The target was a GNAT family N-acetyltransferase from Clostridium perfringens.

Target sequence: ETVSKEYKDSVLELSERDFNPLKIIFFKEKDKIIGFATYIIYIDESGKSIILEYCINKEFRNKGLGKIAYSKLQEKMIKEGAKTIELTPTNKRNELFWKYNGFSNTRIFLQDGRTLLIKKLR

Starting binder sequence: EIEIEEIVLSVKTNKKAFIKVIKKIGELLKNQDKEFKKKFVKALLALIKFRDFRRFLKKKKKGKKGPPNIPDDEIKQAFEIAKGLEAFFN

The predicted pose of the binder on its target:
């Protein structure tokens, strides 16, 4: 209701160019859902991107599928223009997963103490 | 072989398109356990907090010109999908 005119003008500009869309994807193998991810690539910020959620179904964890699924997602994000990926792990085990996939610590911490990880894509 | 299926959102999505997206996701997830379904719905609902979170985290504020990080229309679409899925799963 109280959306400003400047905000409305910004939304119209984005809709005309259709960039920085929210992406919602599912990982599948032979029609079986393995997991999901949500992410955004900010083309207007030099390809900065953020993985907002990344989830592998419990049934498929500890079988190497999480790394394979991430590799597929990374390939897709590179093709879509991502140059870096940032994310925040949910716990230490999750943080180790991301570091294994080439993510590094930053000096940025969220209010709840979680760290921001980053990976530069080639 | 792992494949990726993308759910397409559009700023021009109408009510019929929302219903189709809700049904498509519902059918994809109908045989998943309750905890996995709930986690997906929560992930969509959290997008509103991401907008506020990014403003809070603000690594380096370079100015106030430019569009929001996630357009409000896409956040509203994700929120409506999440609400539809709650009804679909219950």
């Amino acid at each position: 209701e109280t959306v400003s005119k400047e905000y409305k003008d910004s939304v119209l500009e984005l809709s005309e160019r259709d960039f920085n869309p929210l992406k919602i994807i599912f990982f599948k193998e032979k029609d079986k859902i393995i997991g999901f991810a949500t992410y955004i690539i900010y083309i207007d910020e030099s390809g900065k991107s953020i993985i907002l959620e990344y989830c592998i179904n419990k049934e498929f964890r500890n079988k190497g599928l999480g790394k394979i699924a991430y590799s597929k997602l990374q390939e897709k994000m590179i093709k879509e223009g991502a140059k870096t990926i940032e994310l925040t792990p949910t716990n230490k085990r999750n943080e180790l997963f991301w570091k294994y996939n080439g993510f590094s610590n930053t000096r940025i911490f969220l209010q709840d103490g979680r760290t921001l990880l980053i990976k530069k894509l080639r | 072989e792992i494949e990726i299926e993308e759910i397409v959102l559009s700023v021009k999505t109408n009510k019929k398109a929302f219903i189709k997206v809700i049904k498509k996701i519902g059918e994809l997830l109908k045989n998943q356990d309750k905890e996995f379904k709930k986690k997906f719905v929560k992930a969509l609902l959290a997008l509103i907090k991401f907008r506020d979170f990014r403003r809070f985290l603000k690594k380096k504020k370079k100015g106030k010109k430019g569009p929001p990080n996630i357009p409000d229309d896409e956040i509203k679409q994700a929120f409506e999908i999440a609400k539809g899925l709650e009804a679909f799963f219950n």

All structures and binding outcomes here were predicted by computer, and none was measured in an experiment.

## Variant 1

The binder received tyrosine in place of Ile4, tryptophan in place of Leu47 and serine in place of Asp72. Ile4, on its first strand, had rested against target Ile25, Phe27, Lys72 and Lys76. Leu47, on its second helix, had touched target Leu22, while Asp72 had no lasting contact.

Predicted affinity was essentially unchanged, and the starting sequence remained the working design. Trp47 also reached target Ile40 and Leu52, but Tyr4 lost target Lys72 and the binder shifted, so gains and losses may have cancelled.

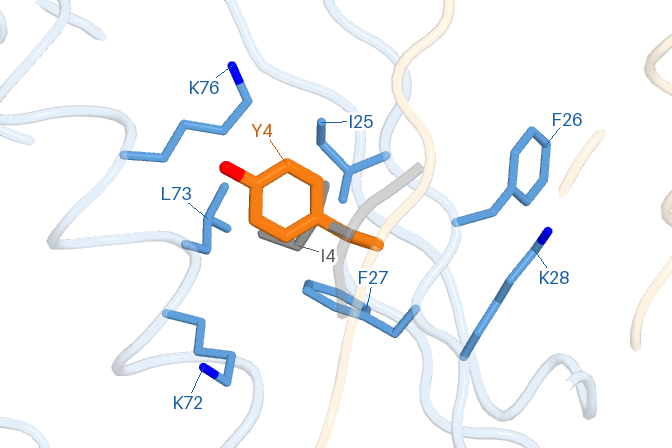
Tyrosine (orange) in place of binder Ile4 (gray), with target residues in blue, including Ile25, Phe27 and Lys76. Only one of the repeated predictions is pictured each time, with dashes for its possible hydrogen bonds; some don't hold up in repeat predictions, and the text doesn't count them.

## Variant 2

This variant carried alanine in place of Glu3, asparagine in place of Ile4, isoleucine in place of Lys39 and tyrosine in place of Leu57. Glu3 had paired with the backbone of target Lys28, adjoining Ile4's patch. On the second helix, Lys39 had touched target Phe36 and Cys55, and Leu57 target Leu116.

It ranked about level in the prediction and was set aside. Ala3 kept the backbone hydrogen bond, which needs no particular side chain. Asn4 lost both target lysines, perhaps offset by Tyr57 reaching target Ile108 and Leu110.

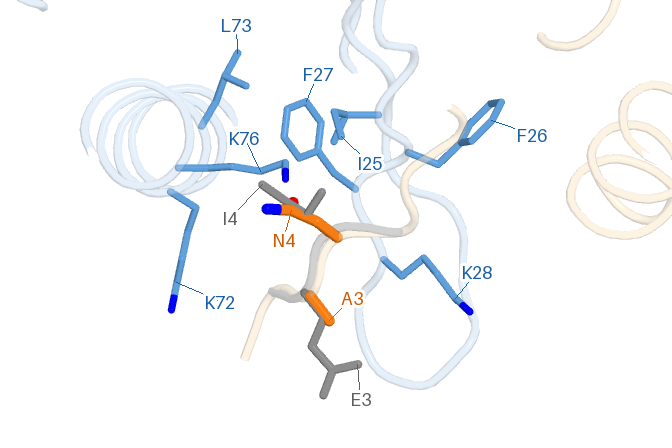
Asparagine and alanine in place of binder Ile4 and Glu3, with target Ile25, Phe27 and Lys28.

## Variant 3

The mutations were alanine in place of Ile4, leucine in place of Glu5 and methionine in place of Leu57. Between them, Ile4 and Leu57 had covered target Ile25, Phe27 and Leu116. Glu5 had paired with the backbone of target Phe26 and formed a salt bridge to target Lys28.

The predicted effect was neutral, so the working design stood. Ala4 only grazed the target, Leu5 kept just the backbone bond, and Met57 moved to target Ile108. Apparently these strand side chains mattered less than their contacts suggested.

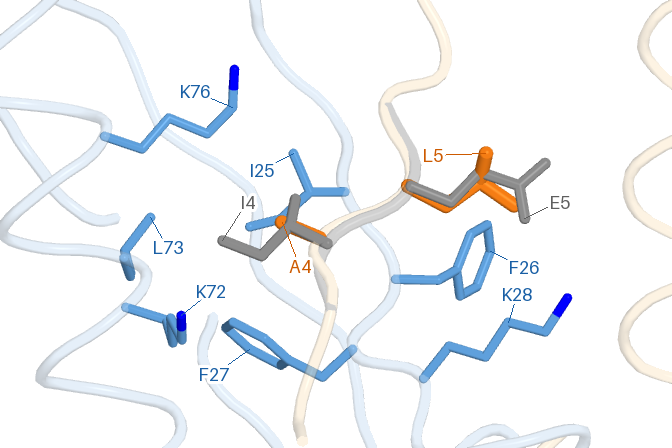
Alanine and leucine in place of binder Ile4 and Glu5, with target Ile25, Phe26, Phe27 and Lys28.

## Variant 4

Here the binder took lysine in place of Glu1, which had formed a salt bridge with target Lys72, and tryptophan in place of Ile4, which had leaned on that same lysine.

The variant came out neither ahead nor behind in the prediction and was not kept. Lys1 hardly met the target, while Trp4 retained target Ile25, Phe27 and Lys76. Position 4 seemed to accommodate very different sizes.

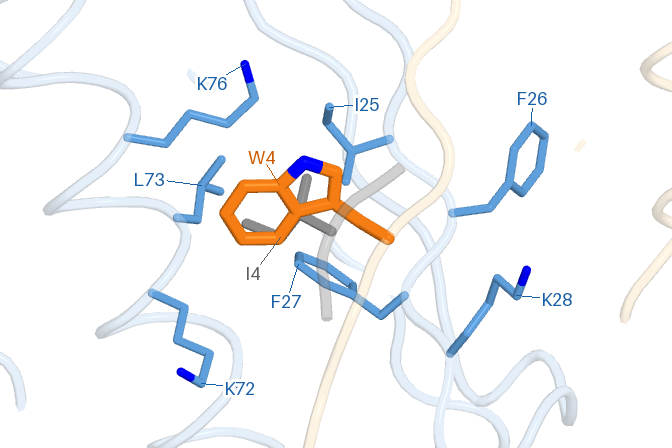
Tryptophan in place of binder Ile4, with target Ile25, Phe27, Lys72 and Lys76.

## Variant 5

This binder had glutamine in place of Glu6, alanine in place of Ile25, leucine in place of Phe36 and tyrosine in place of Leu57. Glu6 had formed salt bridges with target Lys23 and Lys76. Binder Ile25 had touched target Phe26, and Leu57 target Leu116. Binder Phe36 had nestled among target Ile33, Gly35, Phe36, Cys55 and Asn57.

Predicted affinity decreased, and the variant was dropped. Neutral Gln6 hydrogen-bonded to target Lys76 but lost both salt bridges, and Leu36 reached only target Ile33 and Phe36. Either loss could have outweighed Tyr57's new hydrogen bond to target Glu86.

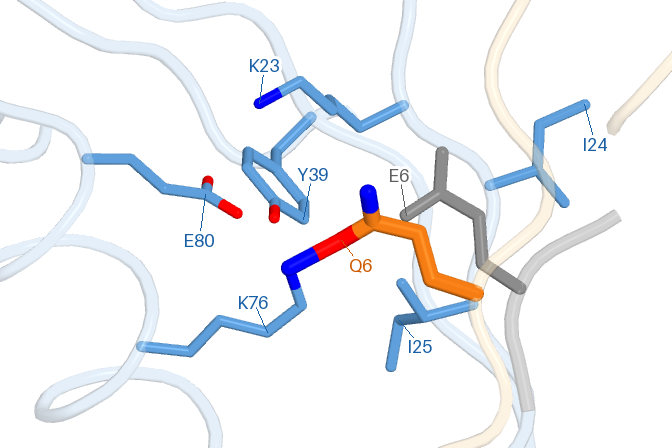
Glutamine in place of binder Glu6, with target Lys23, Ile25, Lys76 and Glu80.

## Variant 6

The binder was given tyrosine in place of Leu29, aspartate in place of Phe36 and tyrosine in place of Leu57. The old residues had touched, respectively, target Phe26, the pocket around target Ile33 and Phe36, and target Leu116.

This combination was predicted to impair binding severely and was discarded. No reliable binding arrangement emerged. Putting a charge into a largely nonpolar pocket was a plausible cause, though Tyr29 may have contributed.

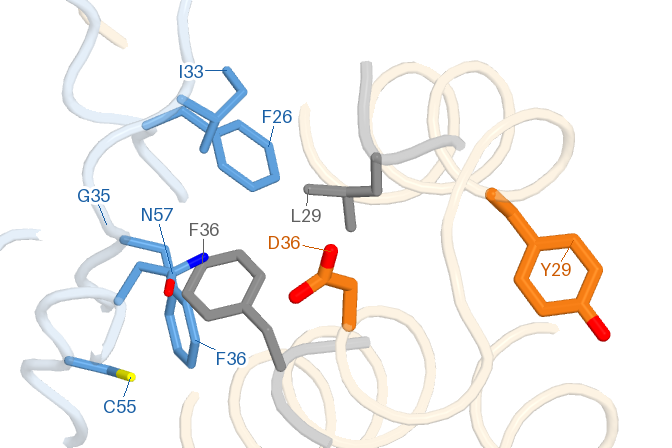
Aspartate and tyrosine in place of binder Phe36 and Leu29, overlaid on the earlier pose, with target Phe26, Ile33 and Phe36.

## Variant 7

Next came alanine in place of Gly66, aspartate in place of Asn69, lysine in place of Asp72 and alanine in place of Lys83. Of these loop and third-helix binder residues, only Asn69 had brushed the target, at Tyr42.

Predicted binding hardly moved, and nothing was carried forward. The new side chains were just as detached, which probably explains why even a charge reversal passed unnoticed.

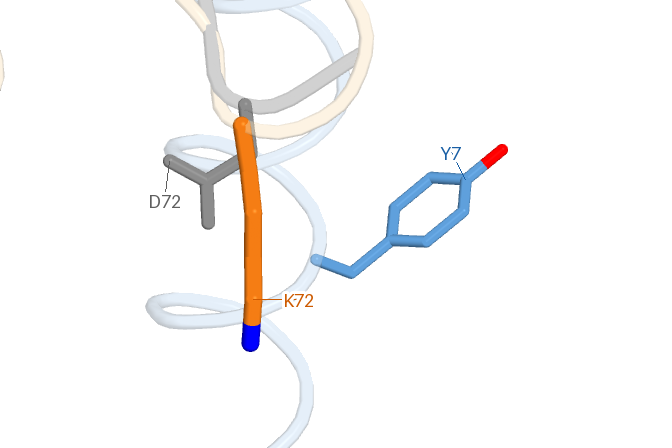
Lysine in place of binder Asp72, with target Tyr7.

## Variant 8

This variant combined tyrosine in place of Glu6, glycine in place of Leu28, tyrosine in place of Lys39 and glutamine in place of Leu47. Glu6 had bridged target Lys23 and Lys76, while the other three had touched target Phe26, Phe36 and Leu22, respectively.

It ranked worse in the prediction and was rejected. Tyr39 gained a hydrogen bond to target Glu53, but Tyr6 made no salt bridges, Gly28 left target Phe26, and polar Gln47 sat against target Leu22. Lost charge pairing and poorer nonpolar packing were both possible reasons.

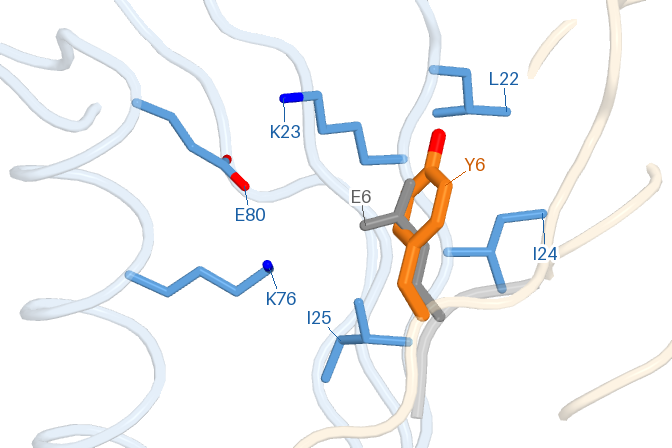
Tyrosine in place of binder Glu6, with target Lys23, Ile25 and Lys76.

## Variant 9

The binder received isoleucine in place of Glu5, lysine in place of Ile7 and tyrosine in place of Phe36. Glu5 had bridged to target Lys28, Ile7 had lain on target Ile24 and Phe26, and binder Phe36 had filled the pocket beside target Gly35.

The predicted effect was strongly negative, leaving the working design unchanged. The model could not place the binder with confidence. Lys7 may have brought charge onto a nonpolar surface, or the pocket may have lacked room for Tyr36's hydroxyl.

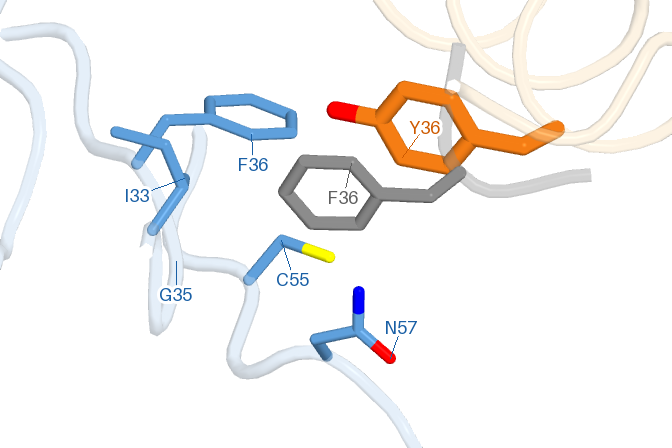
Tyrosine in place of binder Phe36, overlaid on the earlier pose, with target Ile33, Gly35, Phe36, Cys55 and Asn57.

## Variant 10

The mutations were arginine in place of Glu5, threonine in place of Val8, histidine in place of Phe50 and glutamate in place of Phe53. Glu5 had paired with target Lys28, and Val8 had no regular partner. On the second helix, Phe50 had touched target Ile50 and Leu52, and Phe53 target Leu110.

The variant came out ahead in the prediction and became the working design. His50 hydrogen-bonded to target Glu53 and the backbone of target Leu52. Binder Glu53 stayed against target Leu110 and added a salt bridge to target Arg114. These polar pairings may have outweighed Arg5's like charge beside target Lys28, although no mutation was tested alone.

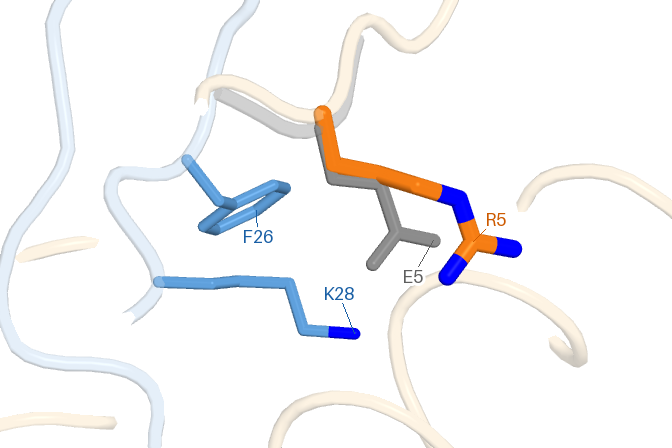
Arginine in place of binder Glu5, with target Phe26 and Lys28.

## Variant 11

This binder carried glutamine in place of Glu6, the partner of target Lys23 and Lys76, and glutamine in place of Leu44, which had only skimmed target Ile24.

Predicted affinity fell sharply, and both mutations were abandoned. The salt bridges vanished, Gln44 found no partner, and binder His50 lost its hydrogen bonds as the pose shifted. Glu6's charge again looked valuable, though a polar residue at 44 might also have unsettled the binder's fold.

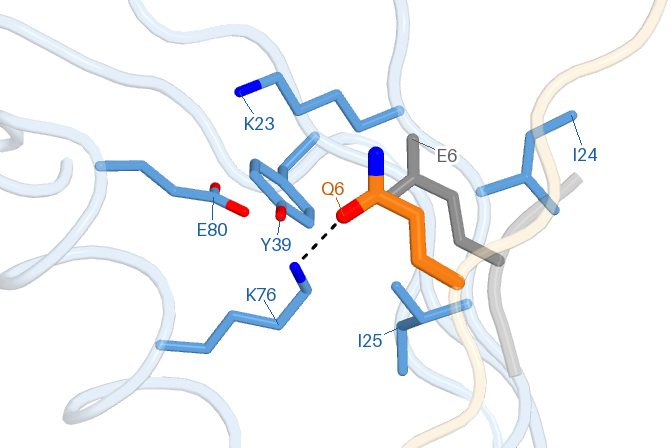
Glutamine in place of binder Glu6, beside target Lys23, Lys76 and Glu80.

## Variant 12

The binder took leucine in place of Ile4, glutamate in place of Lys20 and leucine in place of Pro68. Only Ile4 had made steady contacts, with target Ile25, Phe27, Lys72, Leu73 and Lys76.

The variant ranked far worse in the prediction and was dropped. Leu4 kept all those partners but Leu73, and the other two residues stayed clear of the target. The pose shifted and binder His50 lost its bond to the target backbone, but the mutated residues' contacts did not explain so large a decline.

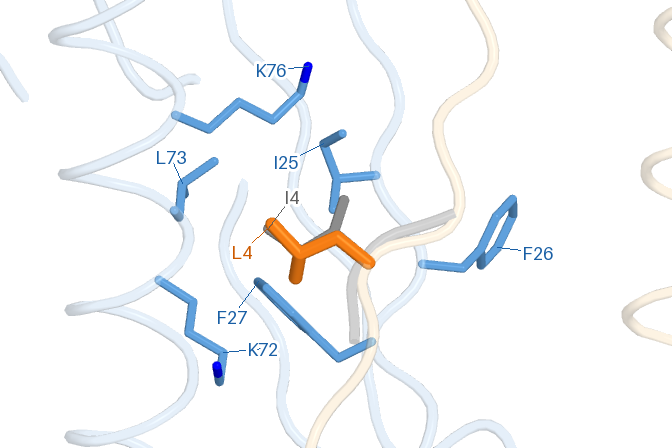
Leucine in place of binder Ile4, with target Ile25, Phe27, Lys72, Leu73 and Lys76.

## Variant 13

This variant had tryptophan in place of Glu1, alanine in place of Thr8, glutamate in place of Leu47 and tyrosine in place of Phe56. Glu1 and Thr8 had made little or no contact. Leu47 had touched target Leu22, and Phe56 target Leu110 and Gln111.

It came out far behind in the prediction and was discarded. Glu47 left target Leu22 and lay near target Glu53, to which binder His50 no longer bonded, while Tyr56 lost target Leu110. Repulsion between the two glutamates was a likely contributor.

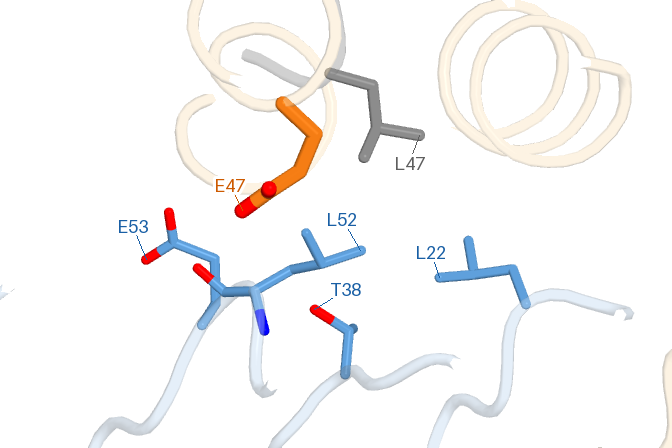
Glutamate in place of binder Leu47, with target Leu22, Leu52 and Glu53.

## Variant 14

The binder was given alanine in place of Lys39, which had sat near the similarly charged target Arg61, and leucine in place of Glu74. That third-helix glutamate had touched target Pro21 and hydrogen-bonded to the backbone of target Leu22.

The pair was predicted to improve binding and entered the working design. Ala39 settled against target Phe36 and Leu74 against target Leu22, whose backbone now paired with binder Leu9. Relieved repulsion, added nonpolar contact and longer strand pairing could each have helped.

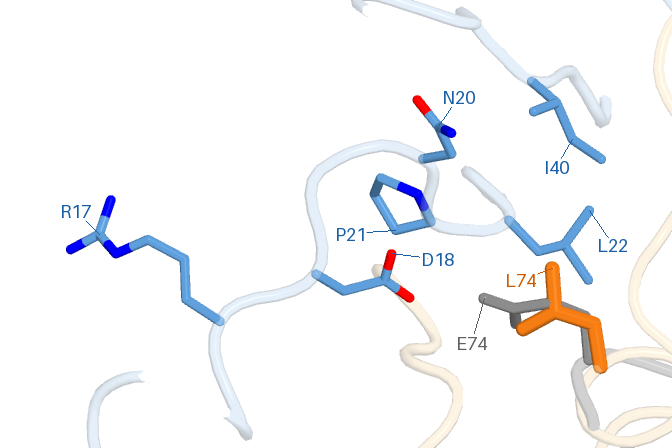
Leucine in place of binder Glu74, with target Pro21, Leu22 and Ile40.

## Variant 15

The mutations were threonine in place of Ile2, leucine in place of Asn69 and lysine in place of Ala78. Ile2 had tucked among target Phe27, Ile34, Ile68 and Ala69. Asn69 had bonded through its backbone to target Tyr42, and Ala78 had grazed target Leu22.

The predicted effect was negative, so none was kept. Leu69 preserved the backbone bond and Lys78 had no stable contact. Thr2 left the hydrophobic patch, and the strand slipped so that binder Arg5 replaced Glu3 opposite target Lys28. Ile2 had probably anchored this end.

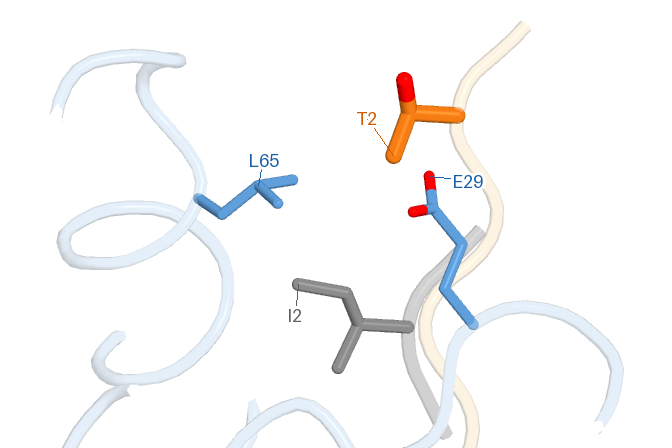
Threonine in place of binder Ile2, with the old binder overlaid on the new pose and target Glu29 and Leu65 shown.

## Variant 16

This binder carried serine in place of Glu1, leucine in place of Ile4 and lysine in place of Ala46. Glu1 had bridged to target Lys72, Ile4 had lain on target Ile25, Phe27, Lys72 and Lys76, and Ala46 had scarcely reached target Glu53.

Predicted affinity increased, making this the working design. Ser1 gave up the salt bridge, Leu4 kept the same partners, and Lys46 formed a salt bridge with target Glu53. That new charge pair was the likeliest reason, though it was not isolated.

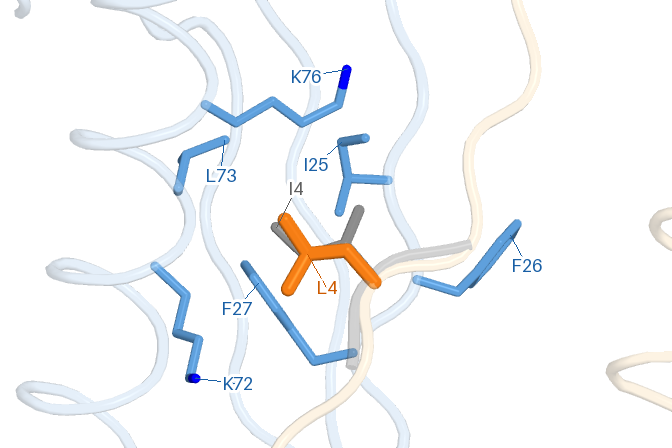
Leucine in place of binder Ile4, against target Ile25, Phe27, Lys72 and Lys76.

## What the predictions favored

The best design combined the mutations of variants 10, 14 and 16, and ranked far better than the start in predicted binding.

Final binder sequence: SIELREITLSVKTNKKAFIKVIKKIGELLKNQDKEFKKAFVKALLKLIKHRDERRFLKKKKKGKKGPPNIPDDLIKQAFEIAKGLEAFFN

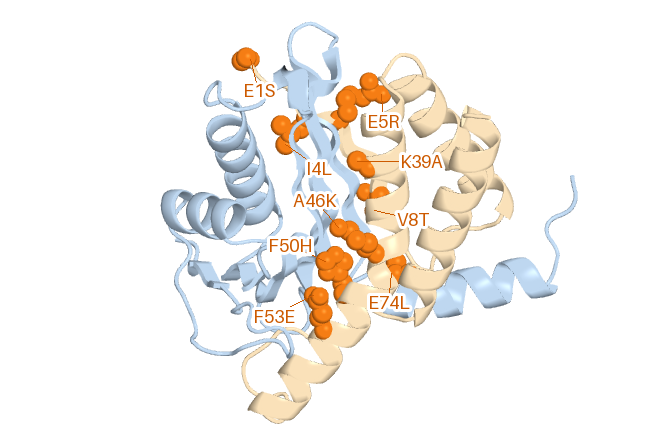
The final complex, with the target pale blue, the binder pale orange and side chains that differ from the start as orange spheres.

The predictions favored a binder strand paired along target residues 22 to 28, with hydrophobic Ile2 anchoring its end, Ile7 against target Phe26, and negative Glu6 between target Lys23 and Lys76. Binder position 4 tolerated varied side chains.

On the binder's second helix, they favored phenylalanine at 36 in the pocket by target Ile33 and Gly35, alanine at 39, and a hydrophobic residue at 47. That residue and third-helix Leu74 covered target Leu22. Polar groups suited places where the target offered partners: binder Lys46 and His50 met target Glu53, and binder Glu53 met target Arg114.

Because mutations came in groups, each preference was an inference. The changes to avoid, as modelled, were removing the charge at binder position 6, replacing binder Phe36, and putting polar or charged side chains at binder positions 2, 7, 44 or 47.